# Nanobody substitutions against ribosomal protein bS20

The target is small ribosomal subunit protein bS20, from the Terrabacteria group.

Target sequence: MTSKKSAQKAARVSQRKAQRNKSIHSSVKTAVTKARKLILQNDLDAAQEAVKQAVKALDKAAQKGVIHPNNAARRKSRLMKRLNQTLAASQRQEE

Starting nanobody, numbered sequentially rather than by an antibody scheme: QGQLVESGGGLVQPGGSLRLSCADAGDGFSSLIMAWYRQAPGKERELVARIIVFDLTYYADFVKGRFTISRDNAKSTLYLQMNSLKPEDTAMYYCARIKMSRTIRYYWGQGTRVTVSA

The predicted pose of the binder on its target:
């Protein structure tokens, strides 16, 4: 009892979702890479802003079901930990 | 200078608790690196706790588990909850705003005194 109209609608919905998911994945990759780069460069005021944008991208991806919430949580935690550790190391070097 | 105003210090018995507050009358609070430092008589000023973006925290080894740094961005106020206080916690406690770009710059409050007396 499958109609051609119903199958065509399902295909269009699937394609739109795939395009949105790919865009969200790309946004996460870009944001996380920028944050990691600024942490490595020791530009920690700028790195804090970049980490905020990466966390926002990870949260959006989890909310949209593009990545698992546990994956998003782990990646946020690791990024935030690296920022915090680099900041602590920078303060010791300046003392 | 004096845009950071600490309060909440006082005299407390060992094992007691205090909550320190630091009002930030300056600009943009939520993205700032904020910290509590302390200075005991005859000693150098030392980091107690630091908070950064997303309320990520760092604690000096000596305060681990007893103190909690936090902030309320709507009130532009930094807090230090101090539990299980010991006589060695006796010090002047300072709020600090820290800028970290090319160099590290500290903006200090005037301090609030904490005395833990046996």
């Amino acid at each position: 009892m499958t109609s051609k109209k119903s199958a065509q609608k399902a295909a269009r919905v699937s394609q739109r979702k795939a395009q949105r998911n790919k865009s969200i994945h790309s946004s996460v990759k870009t944001a996380v890479t920028k944050a990691r780069k600024l942490i490595l460069q020791n530009d920690l005021d700028a790195a804090q802003e970049a980490v905020k944008q990466a966390v926002k991208a990870l949260d959006k991806a989890a909310q949209k079901g593009v990545i698992h919430p546990n994956n998003a949580a782990r990646r946020k935690s690791r990024l935030m930990k690296r920022l915090n550790q680099t900041l602590a190391a920078s303060q010791r070097q300046e003392e | 200078q004096g845009q950071l105003v600490e309060s909440g210090g006082g005299l407390v018995q060992p094992g007691g608790s205090l909550r320190l507050s630091c009002a930030d009358a300056g600009d943009g609070f939520s993205s700032l690196i904020m910290a509590w430092y302390r200075q005991a008589p005859g000693k150098e000023r030392e980091l107690v706790a630091r908070i950064i973006v997303f309320d990520l925290t760092y604690y000096a080894d000596f305060v681990k588990g007893r103190f909690t740094i936090s902030r309320d961005n709507a009130k532009s106020t930094l807090y230090l909850q101090m539990n299980s206080l010991k006589p060695e916690d006796t010090a002047m406690y300072y709020c600090a705003r820290i800028k970290m770009s090319r160099t590290i710059r500290y903006y200090w409050g005037q301090g609030t005194r904490v005395t833990v007396s046996a």

Every structure and binding outcome here is a computer prediction, with no laboratory measurement behind it.

## L56N

We begin in CDR2 with L56N, which is predicted to improve binding. Leucine rests against target Met80; asparagine keeps that contact and adds a hydrogen bond to target Asn84. Its amide plausibly suits a spot where greasy and polar surfaces meet. Elsewhere, binder Ser31 gains a backbone hydrogen bond to target Gln48 and binder Val53 reaches target Met80, while binder Met100 leaves target Gln91. This mutant becomes the current lead.

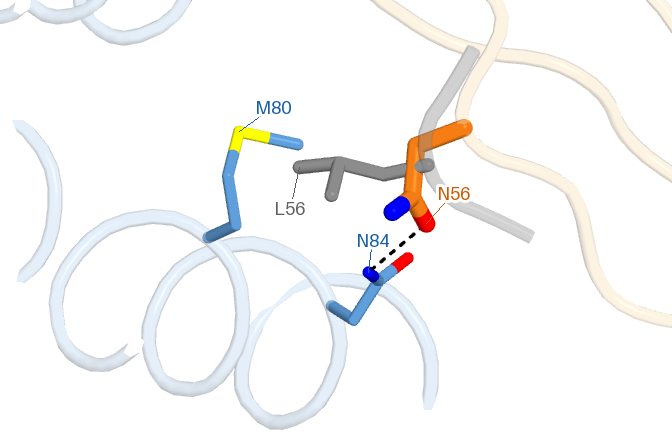
L56N beside target Met80 and Asn84, with the old side chain gray, the new one orange and target residues blue. Here and below, any dashes link polar atoms that lie close in one sampled model; the discussion ignores those that don't recur across predictions.

## F54W and I98L

Next, F54W in CDR2 and I98L in CDR3 are together predicted to impair binding severely. Binder Phe54 lies against target Lys52, Val55 and Met80, while binder Ile98 only grazes target Asp45 and Gln91. The mutant cannot be placed reliably on the target. Tryptophan may be too bulky here, but we cannot separate the two substitutions, and neither is kept.

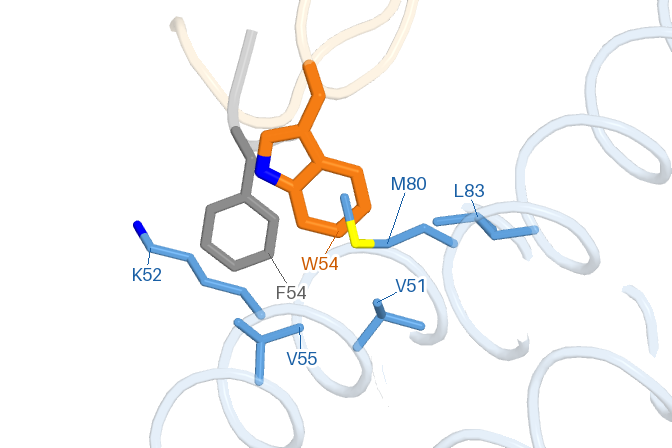
F54W with target Val51, Lys52, Val55, Met80 and Leu83.

## I33H and I52H

With I33H in CDR1 and I52H in CDR2, predicted binding falls far below the current lead's. Binder Ile33 contacts target Gln48 and Leu87, and binder Ile52 contacts target Met80 and Leu83. Polar rings probably suit this largely hydrophobic surface poorly, although we have no dependable structure of the mutant to check.

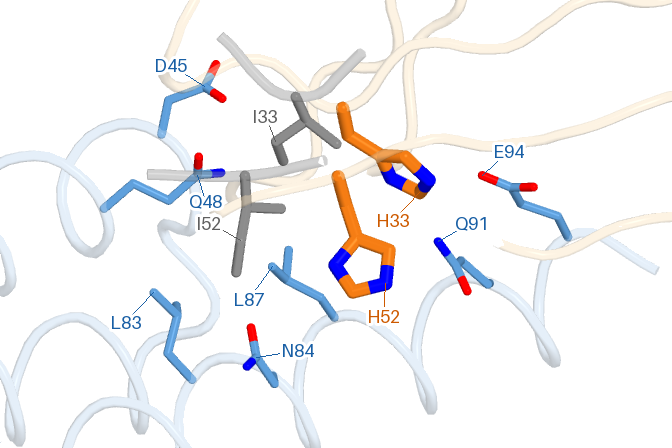
I33H and I52H among target residues including Gln48, Leu83, Asn84 and Leu87.

## L32Y

The CDR1 substitution L32Y is predicted to impair binding. Leucine and tyrosine alike only brush target Gln48, so the local contacts do not explain the result. Farther away, binder Arg50 gains contact with target Gln91, but binder Lys99 loses a salt bridge to target Asp45, which may be the cost. The current lead stays.

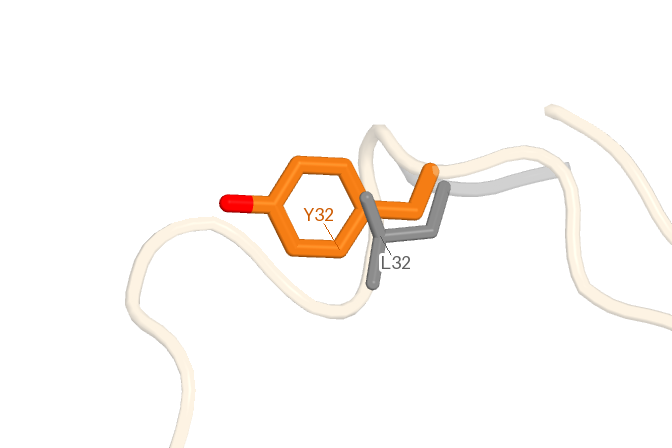
L32Y, with no target residue near enough to be drawn.

## F54Y and M100L

Pairing F54Y in CDR2 with M100L in CDR3 sharply impairs predicted binding. Binder Met100 nestles against target Leu44, Leu87 and Ser90, and its backbone hydrogen bonds to the backbones of target Leu44 and Asp45. Branched leucine might disturb that fit, or tyrosine's hydroxyl might be unwelcome near target Val55 and Met80. The mutant's placement is too uncertain to tell us which.

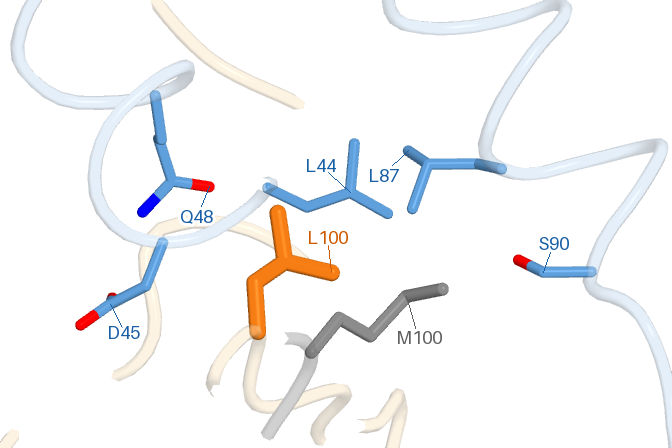
M100L with target Leu44, Asp45, Gln48, Leu87 and Ser90.

## V53L

Now take V53L in CDR2, which is predicted to impair binding. Binder Val53 fits against target Gln48, Lys52 and Met80, with a backbone hydrogen bond to that glutamine. With leucine, no trustworthy arrangement emerges. Since both residues are hydrophobic, size or shape is the likelier problem.

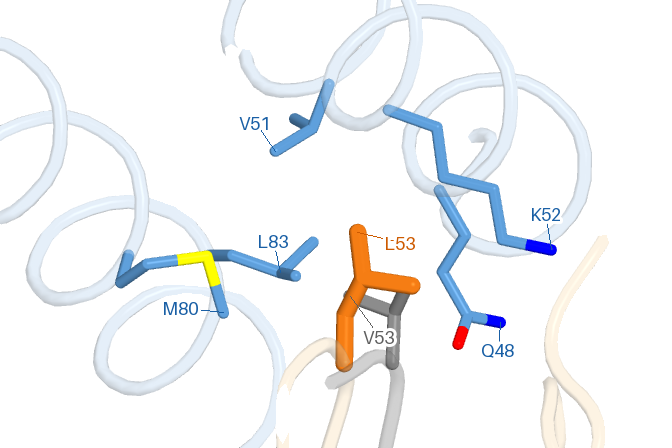
V53L with target Gln48, Val51, Lys52, Met80 and Leu83.

## I52G

A large loss of predicted binding follows I52G in CDR2. Glycine removes the side chain that meets target Met80 and Leu83, and the binder's position becomes uncertain. Lost hydrophobic contact and a floppier loop could both contribute. The current lead still carries only L56N.

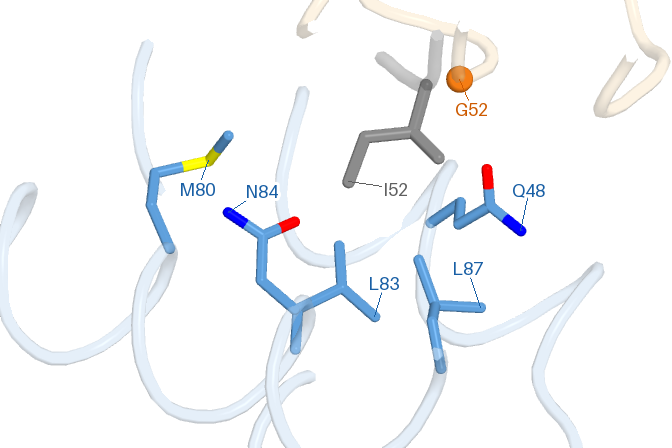
I52G with target Gln48, Met80, Leu83, Asn84 and Leu87.

## F54L and Y58S

Two CDR2 substitutions, F54L and Y58S, are together predicted to improve binding. Binder Leu54 keeps phenylalanine's contacts with target Lys52 and Val55, though not with Met80. Binder Tyr58 has no consistent partner in the current lead, and serine only skims target Asn84. A smaller hydrophobic residue may fit position 54 more comfortably, but the contacts show no clear gain, and neither substitution earns the credit alone. Both go forward.

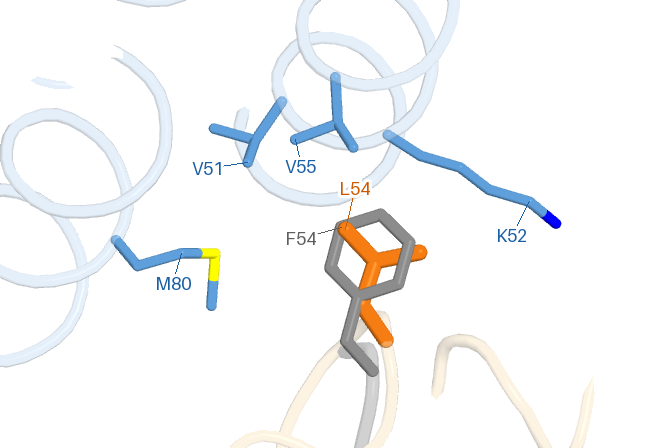
F54L with target Val51, Lys52, Val55 and Met80.

## I52L and S101Y

Combining I52L in CDR2 with S101Y in CDR3 impairs predicted binding. Binder Leu52 retains target Met80 and Leu83 and adds Asn84. Binder Tyr101 leans on target Asp43, where serine only brushes Asn42, Asp43 and Asp45. Binder Val53 and Met100 also gain target Val51 and Asn42, respectively. These added contacts leave the setback unexplained, and we keep the current lead.

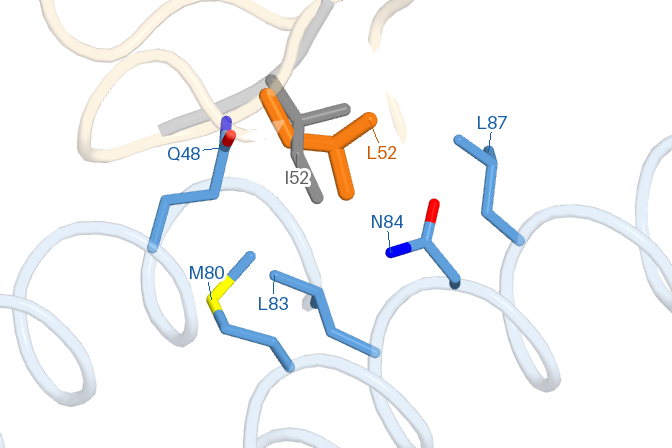
I52L with target Gln48, Met80, Leu83, Asn84 and Leu87.

## I52T and S58M

I52T and S58M, both in CDR2, are predicted to impair binding greatly. Threonine puts a smaller, more polar group where binder Ile52 meets target Met80 and Leu83, and methionine replaces a serine that lightly touches target Asn84. No reliable complex results. The other mutants at position 52 make us suspect threonine, but methionine may share the blame.

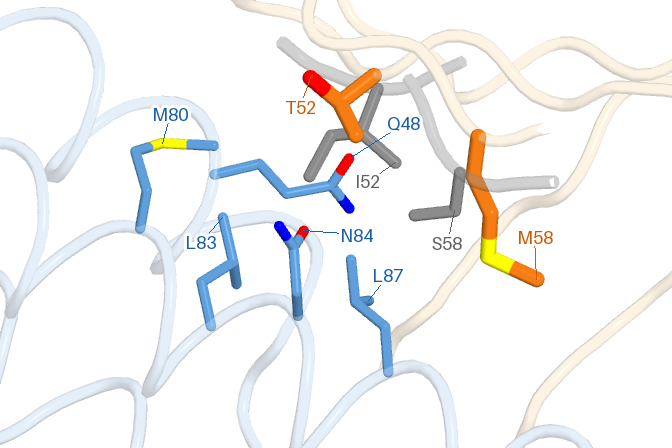
I52T and S58M with target Gln48, Met80, Leu83, Asn84 and Leu87.

## L32Y and R50H

When L32Y in CDR1 comes with R50H in CDR2, predicted binding improves. Binder Leu32 has no stable target contact, whereas tyrosine lies against target Gln48 and hydrogen bonds to target Glu49. Binder His50 preserves arginine's contact with target Leu87 and hydrogen bond to Gln91, and adds a hydrogen bond to target Asn84.

Around them, binder Leu47, Val53 and Leu54 pick up target Gln91, Val51 and Met80, respectively. Binder Ile52 loses target Met80, binder Met100 loses target Leu87, and binder Tyr106 loses its hydrogen bond to target Gln91.

The new polar links may outweigh those losses. Remember, though, that L32Y alone impairs predicted binding in an earlier lead, so its value may depend on its neighbours, and we have no mutant isolating R50H. The pair joins the current lead.

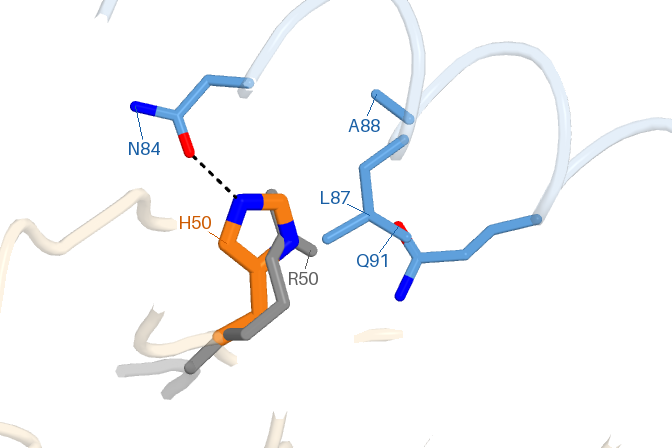
R50H with target Asn84, Leu87, Ala88 and Gln91.

## I98M

In CDR3, I98M is predicted to impair binding heavily. Isoleucine sits just within reach of target Asp45, Leu87 and Gln91. Methionine presses against that glutamine, while binder Ile104 loses contact with target Ser90. The longer side chain may nudge the loop out of place, though such modest changes hardly explain so large an effect.

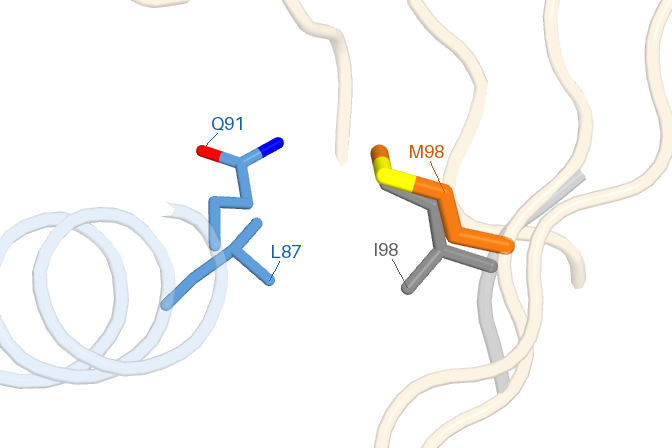
I98M with target Leu87 and Gln91.

## A35T and I104R

Predicted binding drops steeply with A35T in CDR1 and I104R in CDR3. Binder position 35 only grazes target Gln91 either way. Binder Ile104 spans target Ser90, Gln91 and Glu94, whereas arginine concentrates on Ser90, touching it and forming hydrogen bonds. Binder Tyr37, in the framework, also loses its hydrogen bond to target Gln91. Disruption around that glutamine is a plausible cause, and either substitution could contribute.

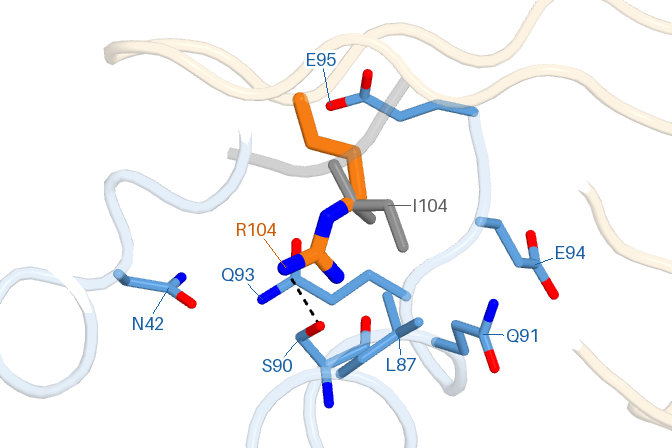
I104R among target residues including Ser90, Gln91 and Glu94.

## I33L and S58P

Together, I33L in CDR1 and S58P in CDR2 strongly impair predicted binding. Leucine reshapes the side chain that meets target Gln48 and Leu87, while proline constrains the binder backbone near target Asn84. Either might spoil the fit, but without a credible bound structure we can only speculate.

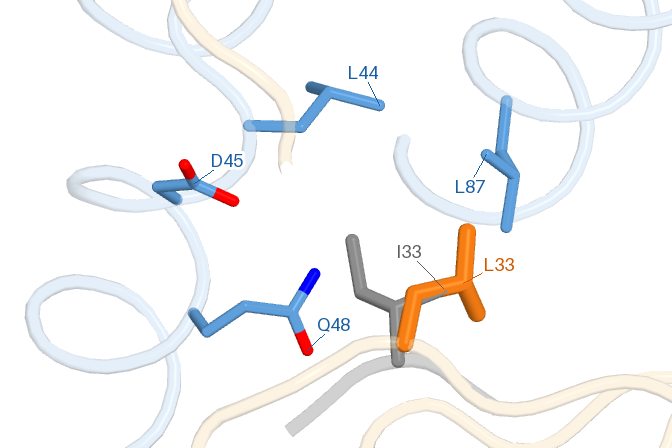
I33L laid onto the earlier design's pose, with target Leu44, Asp45, Gln48 and Leu87.

## V53Y and N56K

The CDR2 pair V53Y and N56K is predicted to impair binding badly. Binder Val53 is surrounded by target Gln48, Val51, Lys52 and Met80, probably leaving little room for tyrosine. Lysine replaces the amide that hydrogen bonds to target Asn84 with a long, charged chain. How this mutant would sit is unresolved, so both substitutions remain suspects.

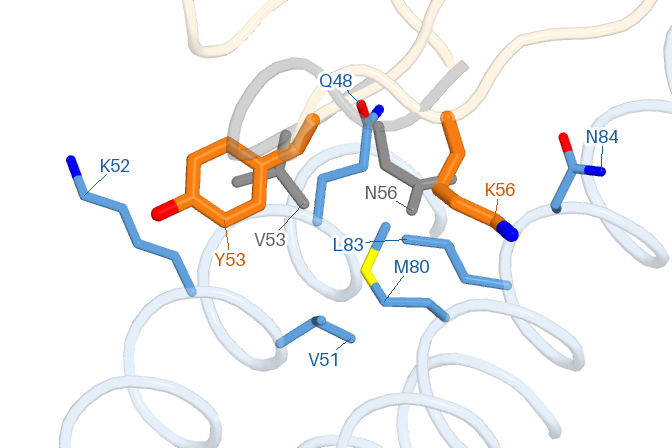
V53Y and N56K with target Gln48, Val51, Lys52, Met80, Leu83 and Asn84.

## I52G

Made in the current lead, I52G again greatly impairs predicted binding. Binder Ile52 now rests only on target Leu83, yet removing its side chain still leaves no convincing complex. This suggests that isoleucine supports the shape of CDR2 as well as touching the target.

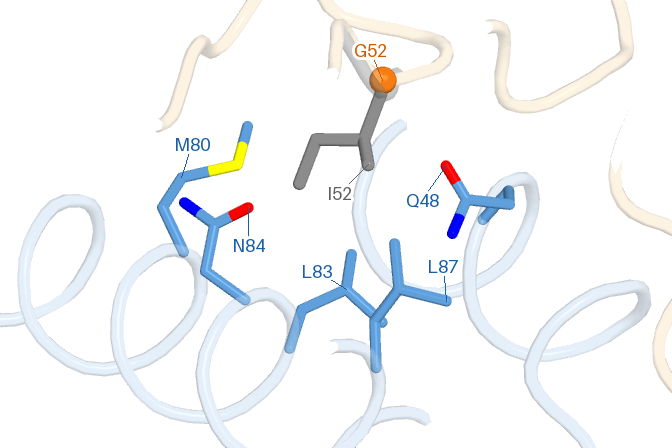
I52G laid onto the earlier design's pose, with target Gln48, Met80, Leu83, Asn84 and Leu87.

## L32Y, R50H, F54L, L56N and Y58S together

The best design carries these five substitutions. It is predicted to bind far better than the starting nanobody, with moderate confidence in the modelled interface.

Final sequence: QGQLVESGGGLVQPGGSLRLSCADAGDGFSSYIMAWYRQAPGKERELVAHIIVLDNTSYADFVKGRFTISRDNAKSTLYLQMNSLKPEDTAMYYCARIKMSRTIRYYWGQGTRVTVSA

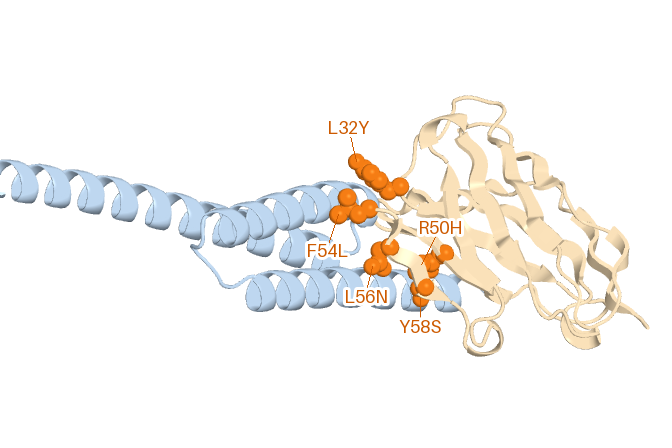
The whole final complex, with the target pale blue, the binder pale orange and side chains that differ from the start as orange spheres.

So what does this target want? The predictions favor compact hydrophobic side chains against its helices: binder Ile33, Ile52, Val53 and Leu54 cover target Gln48, Val51, Lys52, Val55, Met80, Leu83 and Leu87. Around that patch, they favor hydrogen bonding groups: binder Asn56 and His50 for target Asn84, binder His50 and Tyr37 for target Gln91, and binder Tyr32, when accompanied by His50, for target Glu49.

In CDR3, the predictions favor keeping Ile98, keeping Met100 with its backbone bonds to target Leu44 and Asp45, and keeping Ile104 across target Ser90, Gln91 and Glu94.

The clearest substitutions to avoid are I52G, V53L and I98M, each predicted to impair binding on its own. Paired substitutions also argue, less directly, against other replacements of binder Ile52, changes to Ile33, Met100 or Ile104, and larger aromatic residues at binder positions 53 and 54.